Our target is a DUF2218 domain-containing protein from Actinomycetes.

Target sequence: MTVLTSRADVPTEAPARYAKQLLSHLGRRTTWTTDGDTSSAEIAGGTGRVAVGDGVLTLVAEASDAETLGRVQHVLGSHLERFGQRSELTVTWTGDVAPGPTPPARGEHRRPAEHG

Starting antibody Fv, numbered sequentially along each chain: VH: EVQLQESGPSLVKPSQTLSLTCSVTGDSITKKLWSWIRKFPGNKLEYMGYIYADDRARYHPSLKSRISITRDTSKNQYYLQLNSVTTEDTATYYCASAGQKVWGAGTTVTVSS VL: DIVLTQSPATLSVTPGDSVSLSCRASQSVDQYLHWYQQKSHESPRLLIKYATTLLSGIPSRFSGSGSGTDFTLSINSVETEDFGMYFCQQKNSDPVTFGGGTKLEIK

Computed backbone of the complex, before any changes:
């Protein structure tokens, strides 16, 4: 039905290196499918995409709802910022969700009762 | 057919500010990463820094206190400003496109009394 | 900073010779090493990216090899147009750095 989409362009002279690092780290919990310079995987219940460009690494987050989109953004963005800390990489999201990920709400950990 | 061309003074006195312009044709500076590199006498190359399409700039740590890279999107130009120059800043200065795929012709700047 | 050491500093050869130019990094740069050619009175030209990938339009007599810390640019059967300076560049770690260059000159 409706797919929410958000994008971040991260300028760097090392886009392929950071892409490899990001894919390798997150690949412990998901499978990346690569087509040319773009890789895609299920991330935190949504879709994450990583595209290698000239002087830029592009991240895309897609999800069916805003909370899932925020989790995809957080997973991709926080790992990349950590890997690029010495280069002062910053991830700024544009699109369907306001810039920056929102921490999960505390009430979101509630488990519904199972029916039998 | 991206082309880059440096312009600015060929002689600058010590302690002054070096200001160079890179004019870009065949591509828009609003979409990519654009860099400055210099080559010293003796063929030593130094990556000085870049500006990205959204005005974010990053600089070589040794230059960070005295370098500025800026742009004017209406002129499709970006600029190098290097403050407090010494004779050790004598070099040929190049601007370059993302990935250093295309370089300008270079402009030689001598810092001398 | 990652230091790239190129050797030899100068190679004097006759057209038709095959040569290898060395670039060694002070720490691993994985595959993120690039090669440039700069002929006299010209701007640098990117020849090889990611250690082994030739750019479009670069003659097939050029090739690159290596990973980690030891890299080689090879020219099979040097032509007169190949004389000039050759630089390696790493983009594994900031700041981006270049090697000191190898001058390829006619004997």

Every structure and binding effect here is a prediction from modelled interfaces, with nothing measured.

## VH Ser35 and VL Tyr50

We begin with VH Ser35→Asp and VL Tyr50→Thr. The serine, in CDR-H1, just brushes target Glu13, and the tyrosine, in CDR-L2, rests against target Ala16.

In this mutant, predicted recognition of the target is poorer, so the starting design remains the running best. Asp35 puts a larger, negative side chain beside Glu13, and Thr50 makes no lasting contact. Either could be costly.

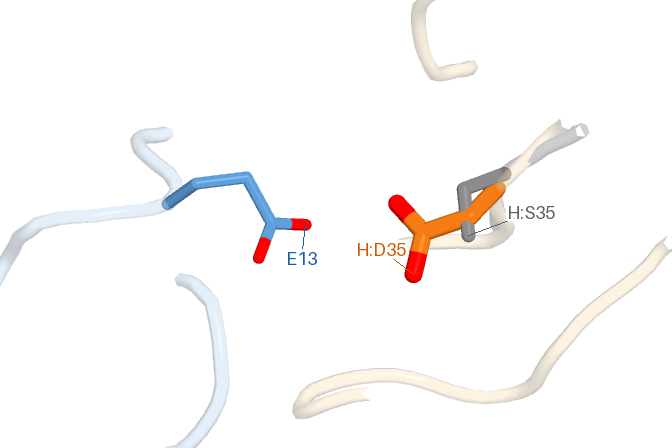
VH Ser35→Asp beside target Glu13, with old side chains gray, new ones orange and target residues blue. Only one of the repeated predictions is pictured each time, with dashes for its possible hydrogen bonds; a bond that most other predictions lack is treated as absent in the text.

## VH Tyr50 and Gln100

Next come VH Tyr50→Met and VH Gln100→Tyr. This tyrosine, in CDR-H2, lies against target Pro11 and hydrogen-bonds to its backbone. The glutamine, in CDR-H3, hydrogen-bonds to target Glu13.

Here's what the pair does in the model: it lowers affinity. Tyr100 keeps the bond to Glu13, but Met50 trades Pro11 for target Glu13 and Gly55. VH Arg56 and Arg58 also lose bonds to the target backbone, so a loosened CDR-H2 may be responsible.

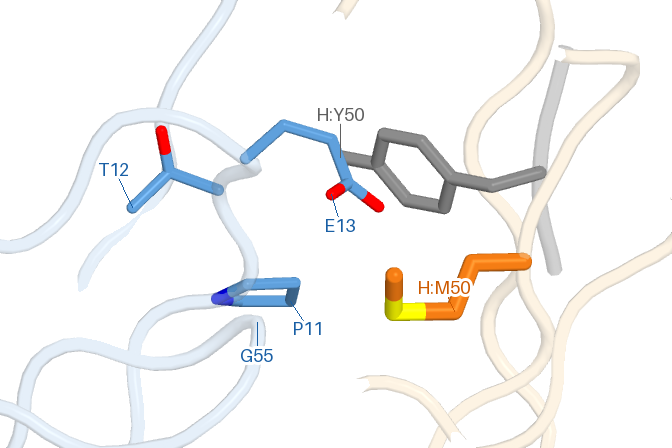
VH Tyr50→Met with target Pro11, Thr12, Glu13 and Gly55.

## VH Tyr52 and VL Lys91

Now take VH Tyr52→Glu and VL Lys91→Arg. The CDR-H2 tyrosine covers target Pro11 and Val56, while the CDR-L3 lysine forms a salt bridge with target Glu13.

This mutant loses predicted affinity. Glu52 reaches Pro11 but not Val56, and Arg91 touches Glu13 without a salt bridge. A carboxylate probably suits that nonpolar patch less well than a ring, though we can't separate the swaps.

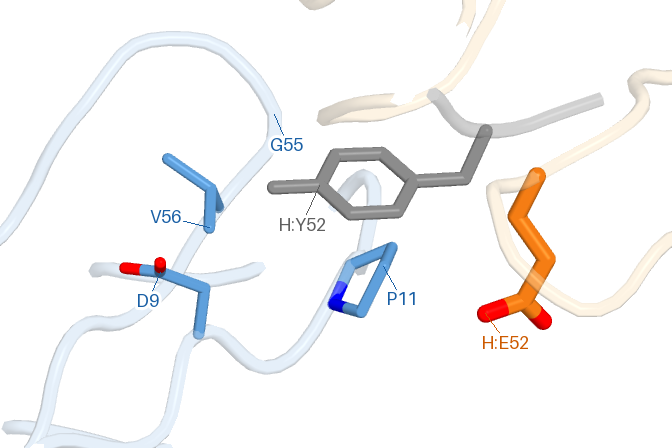
VH Tyr52→Glu with target Asp9, Pro11, Gly55 and Val56.

## VH Tyr52 and Gly99

Here we have VH Tyr52→Phe, again over target Pro11 and Val56, with VH Gly99→Thr, where CDR-H3 grazes target Glu13.

The pair appears detrimental to predicted binding. Phe52 keeps the tyrosine's partners and adds target Asp9, and Thr99 only skims the surface. The contacts don't explain the loss.

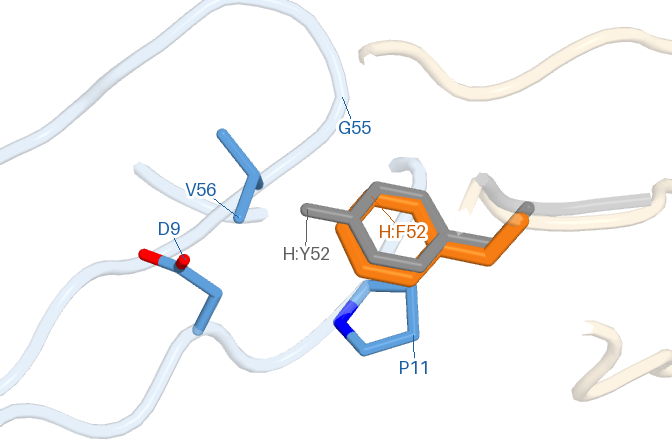
VH Tyr52→Phe with target Asp9, Pro11, Gly55 and Val56.

## VL Tyr32 and Asn92

On the light chain, we try VL Tyr32→Phe and VL Asn92→Asp. The CDR-L1 tyrosine lies against Ala16 and Arg17 in a target helix, and the CDR-L3 asparagine hydrogen-bonds to Arg17 through its backbone.

In this mutant, predicted recognition is better, and both swaps enter the running best. Phe32 extends its contact to target Lys20, while Asp92 keeps the backbone bond. A nonpolar ring and a nearby negative charge plausibly suit this basic helix. The gain comes even though VH Tyr50 loses its bond to target Pro11.

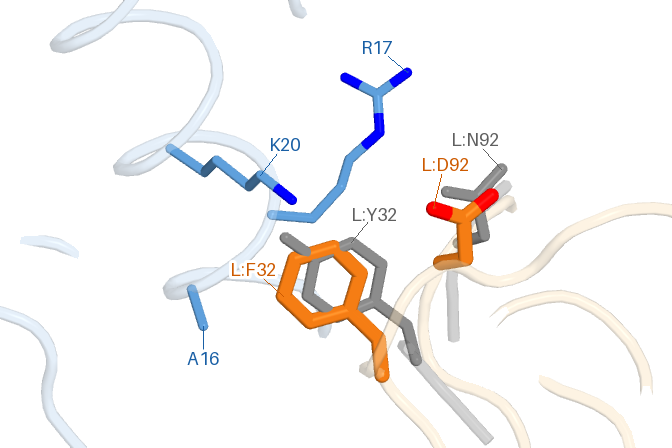
VL Tyr32→Phe and Asn92→Asp with target Ala16, Arg17 and Lys20.

## VH Gly99 and Lys101

In CDR-H3, we make VH Gly99→Gln and VH Lys101→Ser. The glycine hardly meets the target, while the lysine forms a salt bridge with target Asp54.

What does this do? It lowers predicted affinity. Gln99 gains a backbone hydrogen bond to target Glu13 and touches Pro15, but Ser101 loses hold of the target, and VL Lys91 lets go of Glu13. The lost charge pairs likely outweigh the additions.

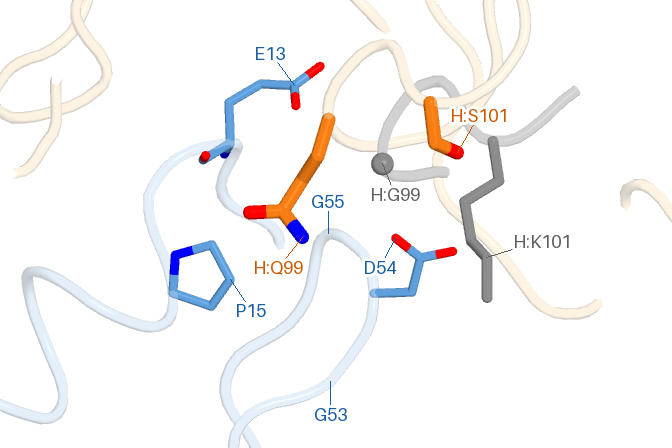
VH Gly99→Gln and Lys101→Ser with target Glu13, Pro15, Gly53, Asp54 and Gly55.

## VH Arg56 and VL Tyr50

Consider VH Arg56→Ser with VL Tyr50→Asp. The arginine touches target Pro11 and bonds to the backbone of Thr90, and the tyrosine sits against target Ala16.

This mutant roughly keeps its predicted affinity, and the running best stands. Ser56 makes no stable contact, and Asp50 only brushes Ala16. New hydrogen bonds, from VH Arg58 to the backbone of target Glu88 and from VL Gln31 to target Lys20, may compensate.

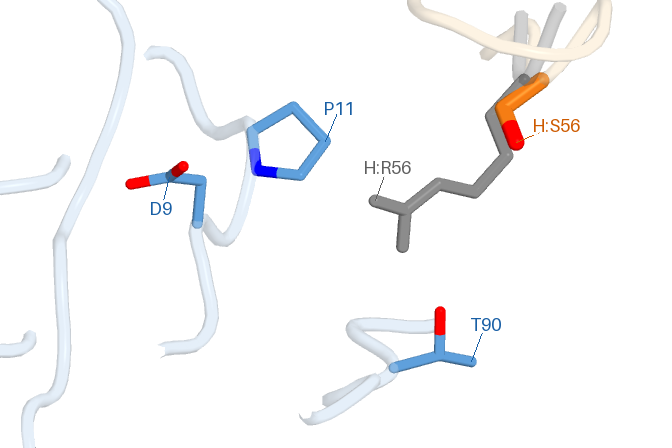
VH Arg56→Ser with target Asp9, Pro11 and Thr90.

## VL Phe32 and Val96

Now VL Phe32→Tyr restores the original ring against the target helix, and VL Val96→Ile enlarges a CDR-L3 residue touching target Glu13.

These swaps appear detrimental to modelled binding. Tyr32 keeps target Ala16 and Arg17 but gives up Lys20, and Ile96 still touches Glu13. That fits a preference for phenylalanine, although isoleucine could also be crowding the glutamate.

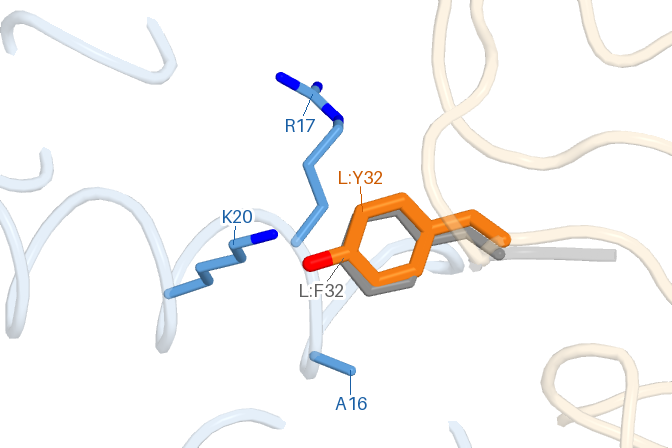
VL Phe32→Tyr with target Ala16, Arg17 and Lys20.

## VH Ala98 and VL Lys91

We next pair VH Ala98→Pro with VL Lys91→Arg. The CDR-H3 alanine touches target Asp54, and the lysine bridges to target Glu13.

In this mutant, predicted recognition is better, and we carry both swaps forward as the running best. Pro98 stays against Asp54 and may stiffen its loop. Arg91 holds Glu13 by a salt bridge and a hydrogen bond to its backbone. Remember that this arginine made no such bridge alongside VH Glu52, so its value probably depends on its surroundings.

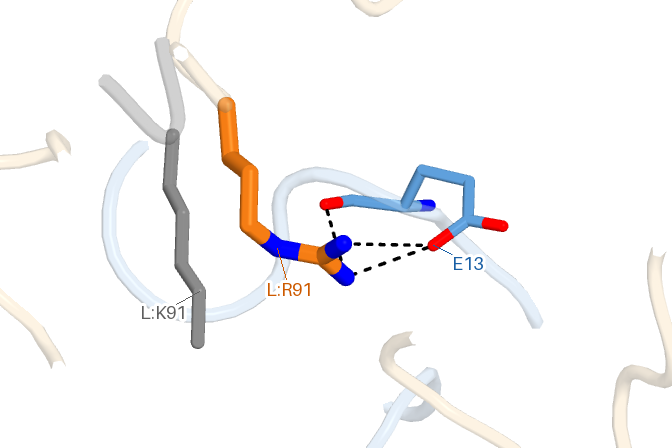
VL Lys91→Arg with target Glu13.

## VH Asp54 and Asp55

VH Asp54→Glu and VH Asp55→Leu change CDR-H2 residues that have no consistent contact with the target.

Here's what they do: they leave predicted affinity about unchanged, and we keep neither. The new side chains don't engage the target either, which likely explains the indifference.

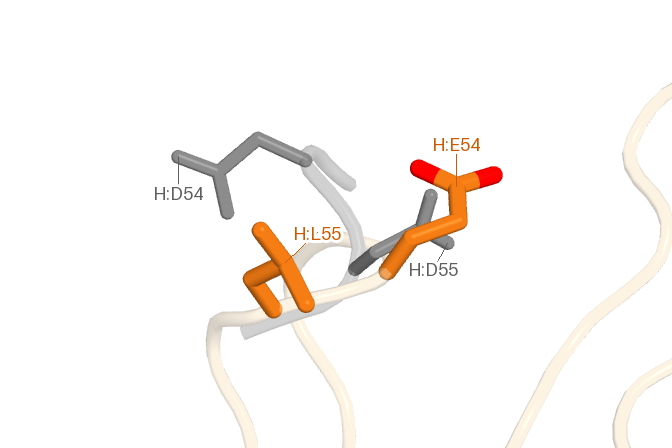
VH Asp54→Glu and Asp55→Leu, with the old binder laid onto the new pose and no target residue close enough to draw.

## VH Ser35 and Tyr50

Now we try VH Ser35→Arg and VH Tyr50→Arg. Both old residues lightly touch target Glu13, and the tyrosine also skims Pro11.

This mutant loses a great deal of predicted affinity. Arg35 does form a salt bridge with Glu13, and Arg50 presses against it too. But VL Arg91 loses its bond to that residue's backbone, and VH Pro98 leaves target Asp54. The added bulk and charge probably crowd an already occupied site.

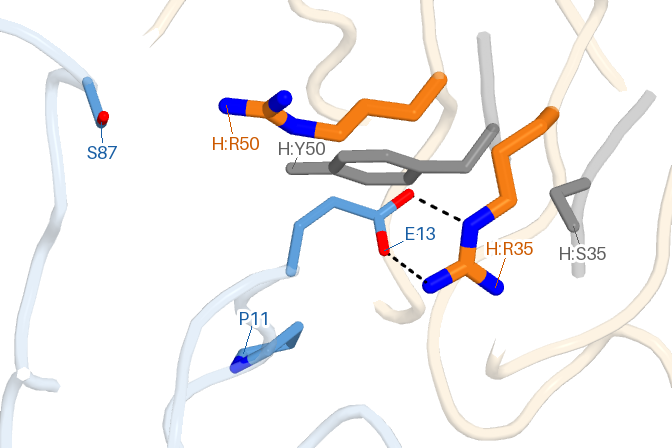
VH Ser35→Arg and Tyr50→Arg with target Pro11, Glu13 and Ser87.

## VH Tyr50 and Tyr52

VH Tyr50→Phe and VH Tyr52→Trp keep both positions aromatic. The first tyrosine grazes target Pro11 and Glu13, and the second lies on Pro11.

The pair appears inconsequential for predicted binding, so the running best holds. Phe50 still skims Pro11, and Trp52 covers it while reaching target Asp9. Preserving the rings seems to be enough here.

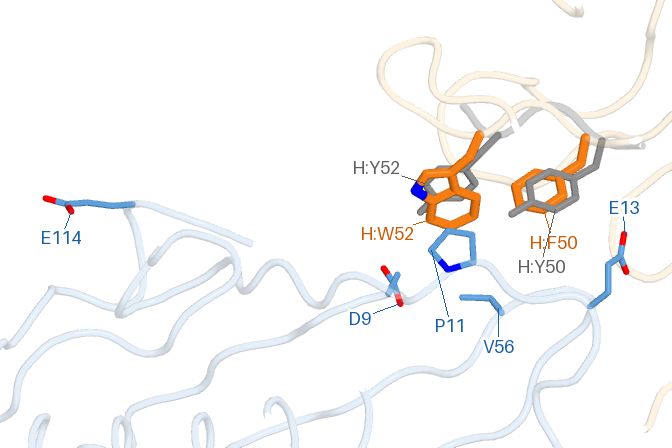
VH Tyr50→Phe and Tyr52→Trp with target Asp9, Pro11, Glu13, Val56 and Glu114.

## VH Tyr50 and Arg58

Staying in CDR-H2, take VH Tyr50→His and VH Arg58→Glu. The tyrosine sits at the edge of target Pro11 and Glu13, and the arginine leans on target Ser87.

In this mutant, predicted recognition is far poorer. His50 only grazes Glu13, and VL Arg91 loses its bond to the Glu13 backbone. Glu58 still touches Ser87, but nearby target Glu88 may repel it.

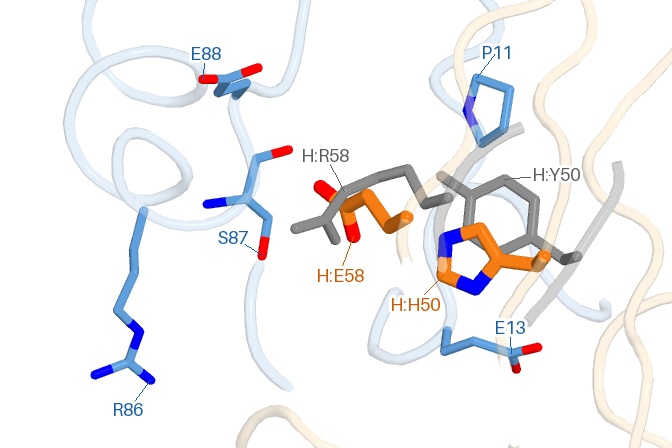
VH Tyr50→His and Arg58→Glu with target Pro11, Glu13, Arg86, Ser87 and Glu88.

## VH Ser35 with Tyr50 again

VH Ser35→Asn and VH Tyr50→Phe return us to the residues flanking target Glu13.

And the effect? Predicted affinity falls sharply. Asn35 still just brushes Glu13, and Phe50 now sits against it, so the contacts offer little explanation. Phe50 is tolerated alongside Trp52, which casts suspicion on Asn35. Every mutant enlarging Ser35 fares worse, whatever the charge, suggesting that space is tight.

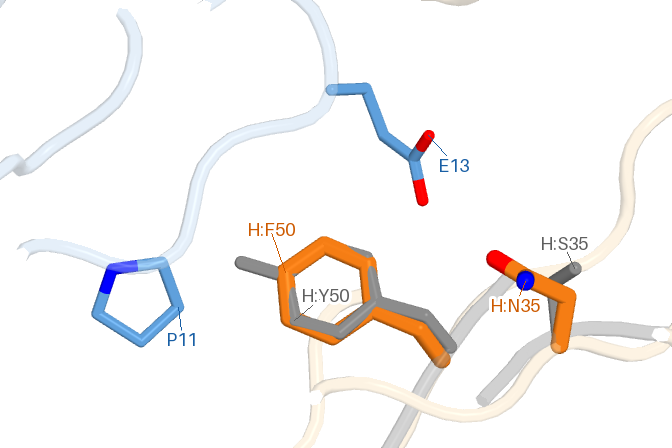
VH Ser35→Asn and Tyr50→Phe with target Pro11 and Glu13.

## VH Tyr52 and VL Val96

Here VH Tyr52→Trp changes the ring on target Pro11, and VL Val96→Ala shortens the side chain against target Glu13.

This mutant loses much of its predicted affinity. Trp52 stays on Pro11, but Ala96 no longer reaches the target. Since Trp52 is tolerated alongside VH Phe50, a gap beside Glu13 is the likelier cause.

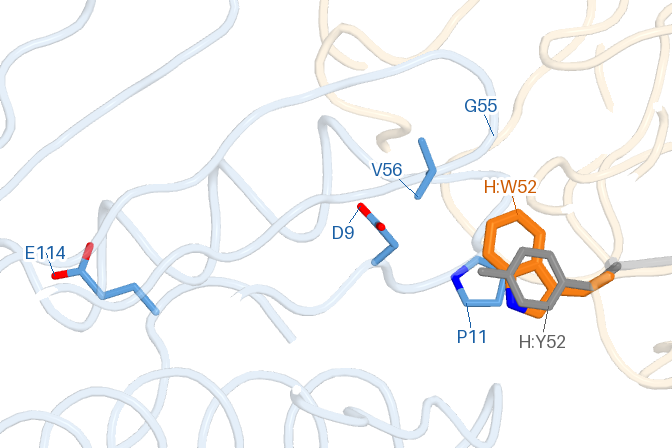
VH Tyr52→Trp with target Asp9, Pro11, Gly55, Val56 and Glu114.

## What this target wants

The overall best carries VH Ala98→Pro with VL Tyr32→Phe, Lys91→Arg and Asn92→Asp. Its predicted binding is far better than the start's, and its modelled interface is confident.

Final sequence: VH: EVQLQESGPSLVKPSQTLSLTCSVTGDSITKKLWSWIRKFPGNKLEYMGYIYADDRARYHPSLKSRISITRDTSKNQYYLQLNSVTTEDTATYYCASPGQKVWGAGTTVTVSS VL: DIVLTQSPATLSVTPGDSVSLSCRASQSVDQFLHWYQQKSHESPRLLIKYATTLLSGIPSRFSGSGSGTDFTLSINSVETEDFGMYFCQQRDSDPVTFGGGTKLEIK

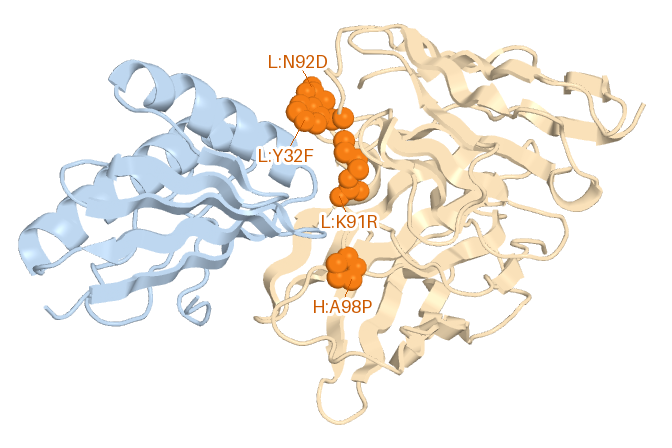
The final complex, with the target pale blue, the binder pale orange and side chains that differ from the start as orange spheres.

The predictions favor a snug site around target Glu13: a positive charge at VL Arg91, hydrogen bonds from VH Tyr47 and Gln100, and nonpolar walls from VH Leu33 and VL Val96. At target Asp54, they favor VH Lys101 for charge, with Pro98 alongside. The helix bearing Ala16, Arg17 and Lys20 suits VL Phe32, flanked by acidic VL Asp30 and Asp92. Target Pro11 suits an aromatic ring at VH 52, and target Ser87 is held by VH Arg58 and VL Asp94.

There seems to be freedom at VH 54, 55 and 56. Because the swaps come in pairs, individual blame is uncertain, but the predictions discourage enlarging VH Ser35 or Gly99, resizing VL Val96, removing the charge of VH Lys101, placing acids at VH 52 or 58, and piling more arginines around target Glu13.